Designing a minibinder against a DUF2294 domain-containing protein

The target is a DUF2294 domain-containing protein from Solirubrobacterales.

Target sequence: MSSAQPAAPDRGSPRSAIANAVVRLHAEHYGRGPTRARAHLGDDHVLVVLEDVLTVAERTLVRHGHGDKVKAARESFNDALRGEFVAAVEGIIGRRVRACLCQLHLEPEVAMELFMLEPAA

Starting binder sequence: MDEELEERVRETLERIADESEDFRSFMKRAIEFYKEFFSDNEDIEDEEIFADLLPEAVKEFLRRRRR

Backbone model:
Amino acid sequence: MSSAQPAAPDRGSPRSAIANAVVRLHAEHYGRGPTRARAHLGDDHVLVVLEDVLTVAERTLVRHGHGDKVKAARESFNDALRGEFVAAVEGIIGRRVRACLCQLHLEPEVAMELFMLEPAA
Amino acid sequence: MDEELEERVRETLERIADESEDFRSFMKRAIEFYKEFFSDNEDIEDEEIFADLLPEAVKEFLRRRRR
């Protein structure tokens, strides 16, 4: 019934490269990256799921009732960095990204970055 | 094997899309469902089912709103 524990990442996998690039971009601009990131690739999309995203300072603000400001700041930051996220994904998979849809949720603390790919043409 | 799970995830995401006013609300609820359904001890293979179906729901959400 249950499958074996997760296998090693795919060899030469764009999944790992994308997850690492996204984590590095977060770390570069926030000083700290999410501690868990997984990339999922499909025929027309890339979904990156990020957990443990908030810095200590941000978590302190959330605890003191300022979660709305933390969320808004993260959304502005993601909006400002959208081009860098898109460029990293395009460079890794060799396909154009037609949309980047990012959402951070605080409880539970999860961020999802969805990259919709242009059809091969 | 996982047809029941896949169907439940698809139906839930479609319901969320129908009930959501905008993309932000849709994604907020999709993330809540993700964590509720795939708790810390969930199988990674089950997570991939969600990951495959979420983009389909997003496309349907956006297509529906163009009417």

All structures and mutation effects described here come from computation, and none is measured in an experiment.

The first design mutates R to N at position 24, in helix 2 of the binder, where the arginine forms a salt bridge with the target's E75. The predicted effect is neutral, so the starting sequence remains the reference, the best design so far on which each new one is built. N24 only grazes the target's Q103, which suggests that the salt bridge adds little here.

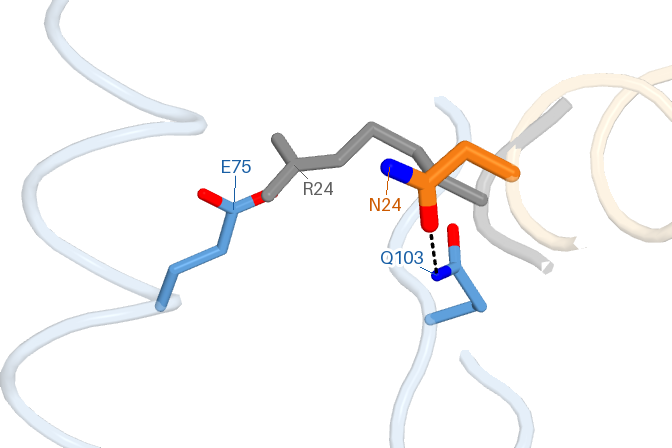
R to N at position 24 near target E75 and Q103, with the old side chain in gray, the new one in orange and target residues in blue. These views use one predicted model apiece and draw its polar contacts as dashes; some don't hold up in repeat predictions, and the text doesn't count them.

Further along helix 2, the next design changes K to V at position 35. The lysine pairs with the target's E51 and rests against its P108 and V110. This mutation is expected to enhance affinity, and it enters the reference. V35 keeps the P108 and V110 contacts without the salt bridge, while binder K28 loses its contact with target H105. A compact hydrophobic side chain probably suits this nonpolar patch better than a long, charged one.

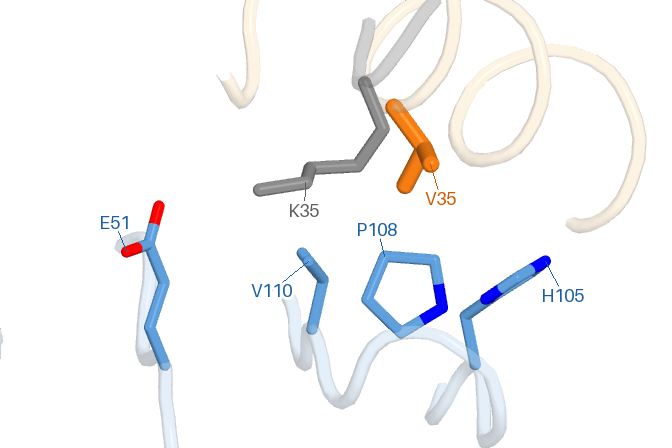
K to V at position 35, with target E51, H105, P108 and V110.

Two mutations come together next: E to N at position 32, which lightly touches target H105, and A to K at position 51, which sits in helix 3 against target H40. The predicted effect is strongly negative, and neither is kept. The binder can no longer be placed reliably. Lysine may be too large for the space alanine occupies, although the change at position 32 could also contribute.

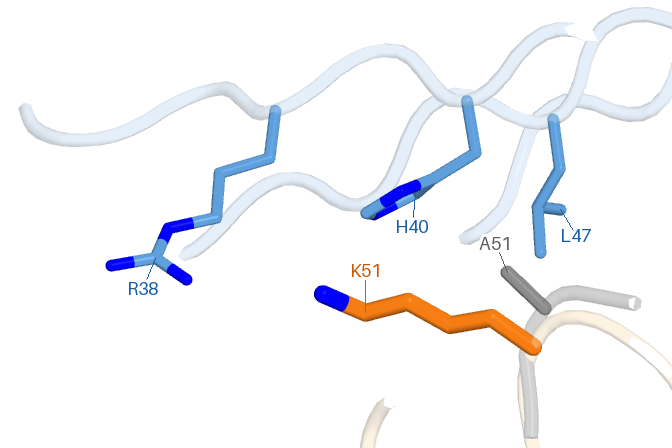
A to K at position 51, with target R38, H40 and L47.

Another design combines A to S at position 30 with I to L at position 31. A30 has no consistent contact with the target, whereas I31 lies on the target's strand residues Q103, H105, V110 and M112. The predicted effect is positive, and both mutations are carried forward. S30 still has no steady partner, L31 exchanges V110 for target L104, and binder L54 loses contact with target L47. Leucine's different branching may fit the strands better, but its effect cannot be separated from that of serine.

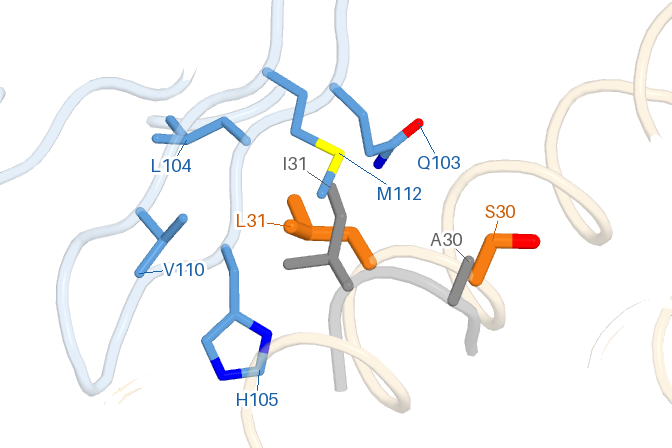
I to L at position 31 and A to S at position 30, with target Q103, L104, H105, V110 and M112.

The mutation R to Q at position 24 again replaces the arginine that pairs with target E75. Affinity is expected to stay about the same, and the reference keeps R24. Glutamine only brushes the target's E75 and Q103. Two neutral amides have now stood in at little predicted cost, perhaps because water competes well for the charges of this salt bridge.

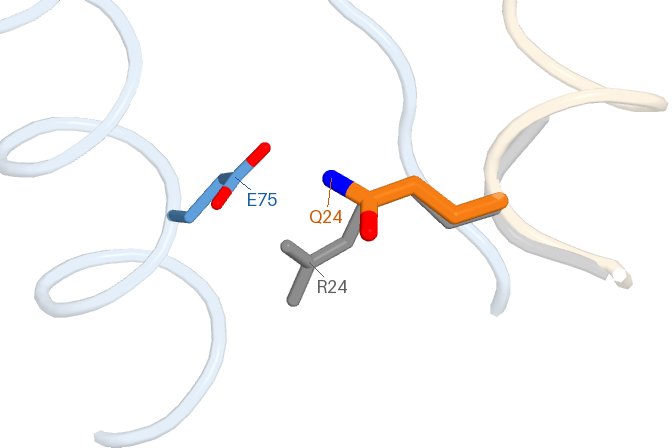
R to Q at position 24, with target E75.

In helix 3, E to D at position 47 is paired with F to Q at position 50. E47 forms a salt bridge with target R38 and both touches and hydrogen-bonds to target H40, while F50 lies against target L47 and M112. The pair is expected to reduce affinity sharply and is dropped. No dependable bound arrangement emerges. The shorter aspartate may fall short of its partners, and glutamine is a poor substitute for a ring on a hydrophobic surface, so either or both could be responsible.

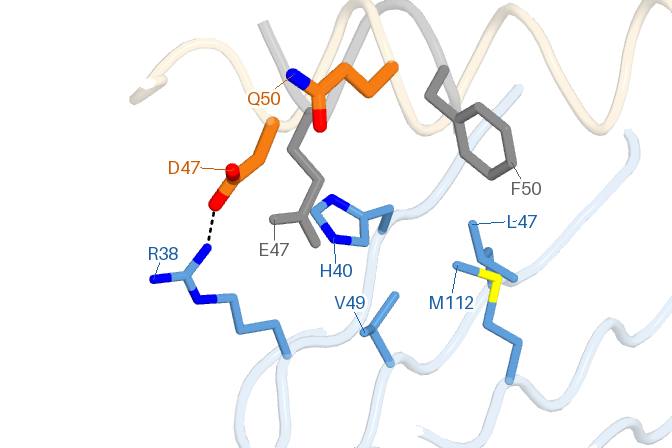
E to D at position 47 and F to Q at position 50, with target R38, H40, L47, V49 and M112.

Back in helix 2, a design changes M to V at position 27 and K to E at position 28. Both old residues make only faint contacts, M27 with target L101 and Q103, and K28 with target K71 and Q103. The predicted effect is negligible, leaving the reference as it is. Both new side chains rest on Q103, and E28 forms a salt bridge with K71. These contacts look favorable and do not explain the lack of a gain.

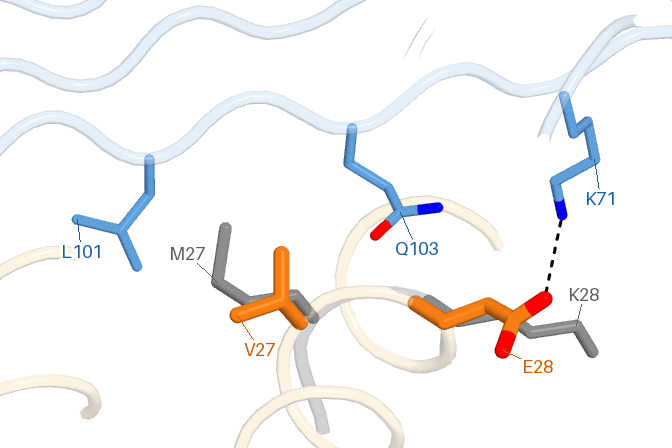
M to V at position 27 and K to E at position 28, with target K71, L101 and Q103.

The mutation V to I at position 58 enlarges a helix 3 residue that just reaches the target's L101 and L114. No real change in affinity is expected, and valine stays. Isoleucine touches the same residues just as lightly, so its extra carbon apparently finds nothing useful to fill.

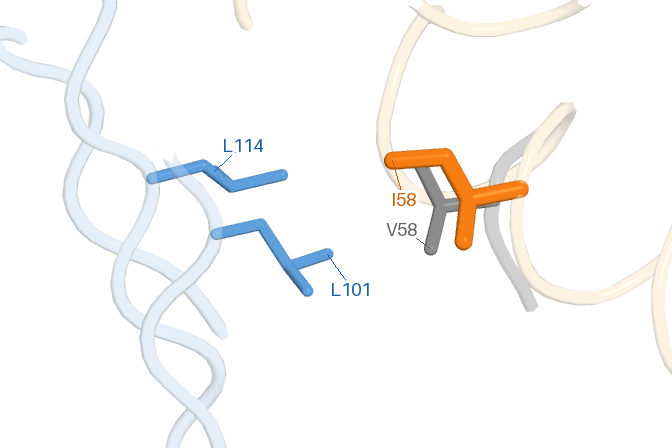
V to I at position 58, with target L101 and L114.

Next come M to Y at position 27 and Y to W at position 34, both in helix 2. M27 grazes target L101 and Q103, while Y34 hydrogen-bonds to target R38 and covers target V49, V110 and M112. A large negative effect is predicted, and the reference is retained. The complex is too uncertain for new contacts to be assigned. Both replacements are bulkier, and one or both may hold the helix away from the target's strands.

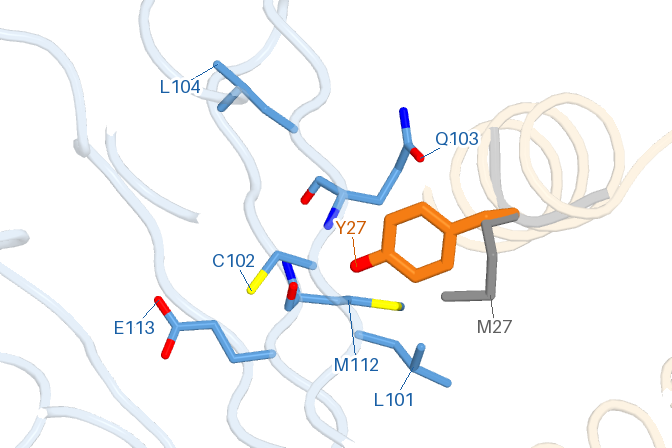
M to Y at position 27, with the variant laid onto the reference pose beside target L101, C102, Q103, L104, M112 and E113.

A different pair is Y to N at position 34 and V to T at position 58. Y34 has the same hydrogen bond and hydrophobic neighbors, and V58 is loosely in touch with target L101 and L114. This design is expected to reduce affinity greatly and is set aside. It yields no trustworthy placement of the binder. Losing the ring over target V49, V110 and M112 is a plausible cause, though threonine also brings a polar group to a nonpolar area.

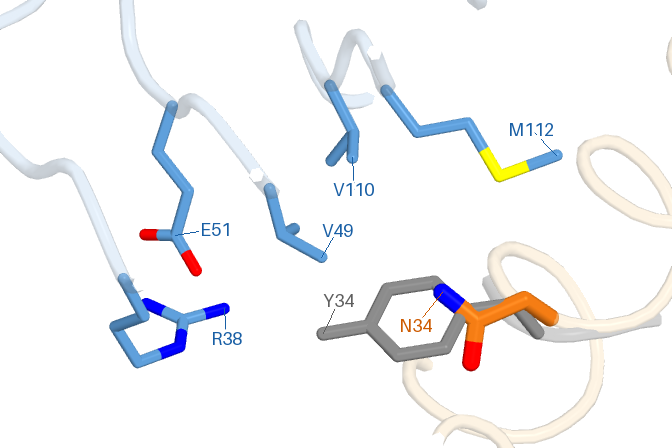
Y to N at position 34, with target R38, V49, E51, V110 and M112.

With D to A at position 52, helix 3 loses a carboxylate that skims target H45. The predicted effect is neutral, and D52 remains. Alanine makes no lasting target contact, while binder E47 gains packing against target R38. The aspartate seems to contribute little in this setting.

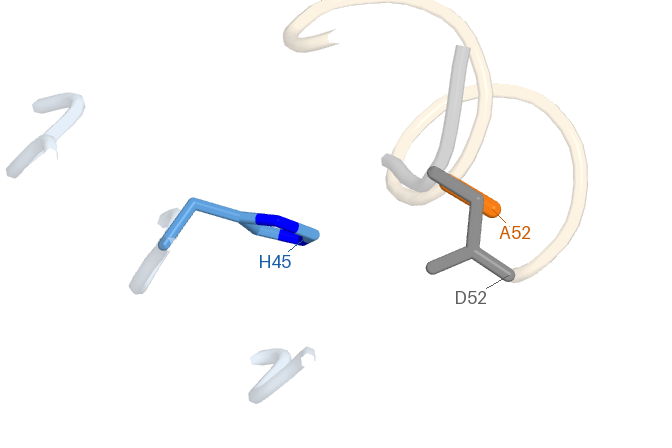
D to A at position 52, with target H45.

The following design joins R to N at position 24 with V to H at position 35. R24 pairs with target E75, and V35 nestles among target H105, P108 and V110. Here the predicted effect is strongly negative, so both are discarded. N24 only grazes target Q103, and H35 retains just P108. Binder E32 gains contact with H105, but binder L31 and A51 lose target L104 and L47 respectively, and binder E47 loses its hydrogen bond to target H40. Since N24 alone is neutral in the starting design, suspicion falls on histidine, which may be too large and polar for valine's site.

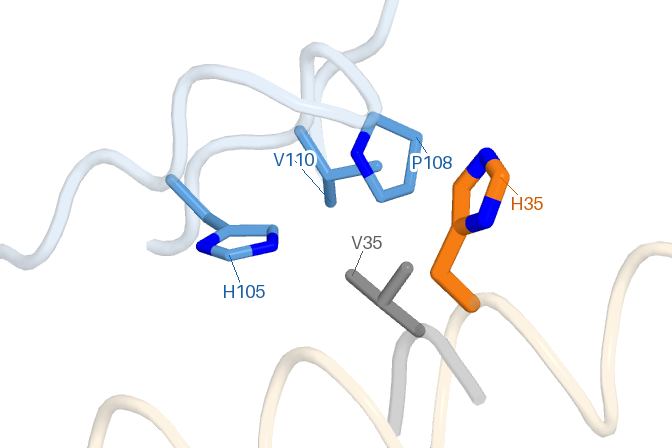
V to H at position 35, with target H105, P108 and V110.

Another design makes V to K at position 35, replacing the valine on target H105, P108 and V110, along with E to D at position 42, a binder loop residue with no steady target contact. The combination is expected to reduce affinity substantially and is not adopted. No reliable complex is obtained. The direction agrees with the earlier preference for valine, but the starting design does dock with K35, so D42 or the intervening mutations may also matter.

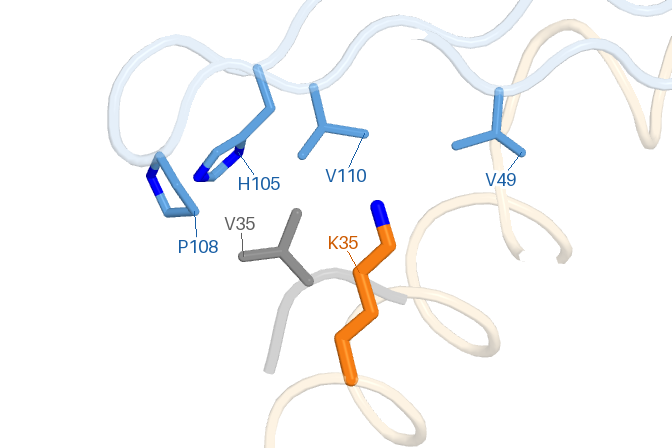
V to K at position 35, with the variant laid onto the reference pose beside target V49, H105, P108 and V110.

The mutation P to A at position 55 replaces a proline within helix 3 that touches target H45 and M116. Its predicted effect is positive, and A55 joins the reference. Alanine keeps both contacts. Elsewhere, binder R24 gains packing on target E75 and a backbone hydrogen bond to target Q103, which binder K28 now also rests on. Binder E48 and F50 lose their packing on target H40 and L47 respectively, and binder A51 loses a backbone hydrogen bond to H45. Proline disrupts helical hydrogen bonding, so removing it may let the helix relax and the binder seat differently.

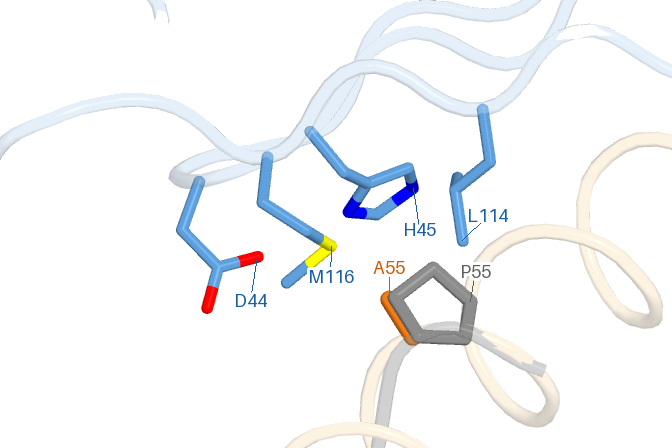
P to A at position 55, with target D44, H45, L114 and M116.

On this reference, Y to F at position 34 is combined with V to A at position 58. Y34 still hydrogen-bonds to target R38 and covers target V49, V110 and M112, and V58 now leans on target L101 and M116. Together they are expected to enhance affinity, and both are kept. F34 preserves the ring's contacts without the hydrogen bond, and A58 retains M116. Binder M27, F50 and L54 each lose some packing, and binder K28 comes near the like-charged target K71, so the contacts do not readily explain the gain. Phenylalanine may be easier to bury, and alanine may stabilize the helix, but neither is tested alone.

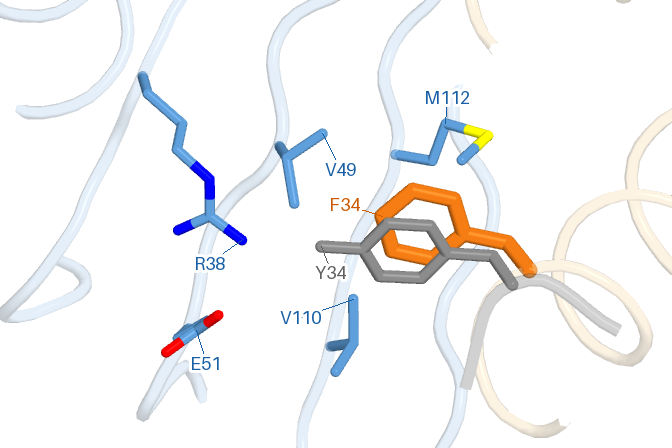
Y to F at position 34, with target R38, V49, E51, V110 and M112.

The next design mutates K to S at position 28 and A to N at position 55. K28 rests on target Q103 near the positive K71, and A55 touches target H45 and M116. The predicted effect is negative and large, and the reference stands. The binder shifts, and neither new residue holds a target contact. Binder R24 loses its backbone hydrogen bond to Q103, and binder F34 and V35 both leave target V110. Asparagine may fit poorly in alanine's place, and both replacements favor helices less, so the cause could be shared.

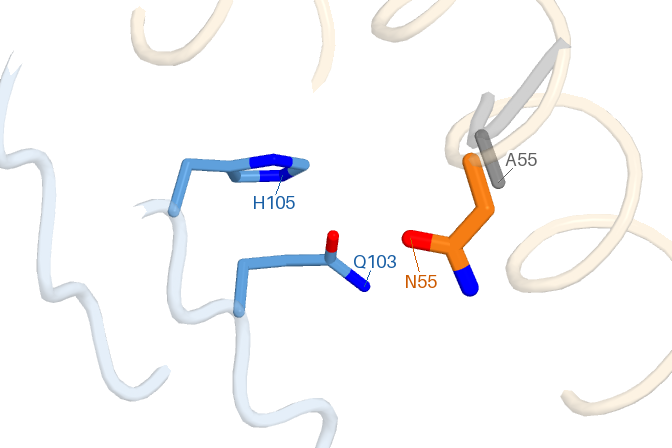
A to N at position 55, with the old binder laid onto the new pose and target Q103 and H105 drawn.

The best design overall carries S30, L31, F34, V35, A55 and A58. Together these mutations are expected to enhance affinity greatly over the start, and the interface is predicted with confidence.

Final binder sequence: MDEELEERVRETLERIADESEDFRSFMKRSLEFFVEFFSDNEDIEDEEIFADLLAEAAKEFLRRRRR

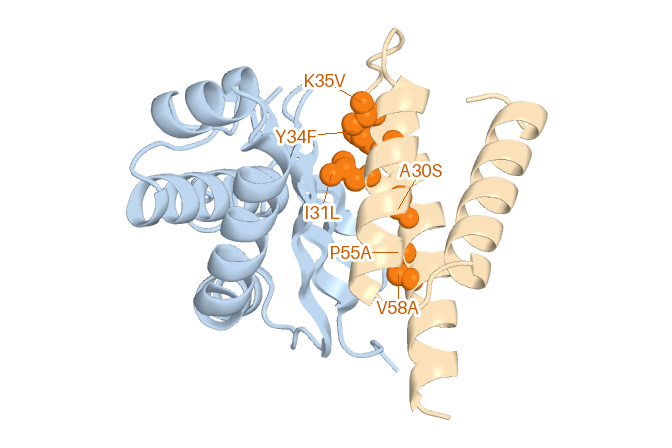
The whole final complex, with the target in pale blue, the binder in pale orange and side chains that differ from the start as orange spheres.

The predictions favor a binder that lays two helices across the target's strands with closely fitting hydrophobic side chains. On helix 2, this means leucine at position 31 against target Q103 through H105, V110 and M112, a phenyl ring at position 34 over target V49, V110 and M112, and compact valine at position 35 beside target P108. Binder F23 and M27 extend this surface over target L101. On helix 3, the favored design has small alanines at positions 51, 55 and 58, facing target H40, L47, H45 and M116. It also keeps glutamate at position 47 for target R38 and H40, and phenylalanine at position 50, although these two are only tested together.

Charge pairs appear less decisive at positions 24 and 28, where designs that remove or add a salt bridge change little. The predictions argue against proline at position 55 and lysine at position 35. With less certainty, because the evidence comes from paired mutations, they also disfavor much bulkier residues at positions 27, 34 and 51, histidine at position 35, and polar amides at positions 34, 50 and 55.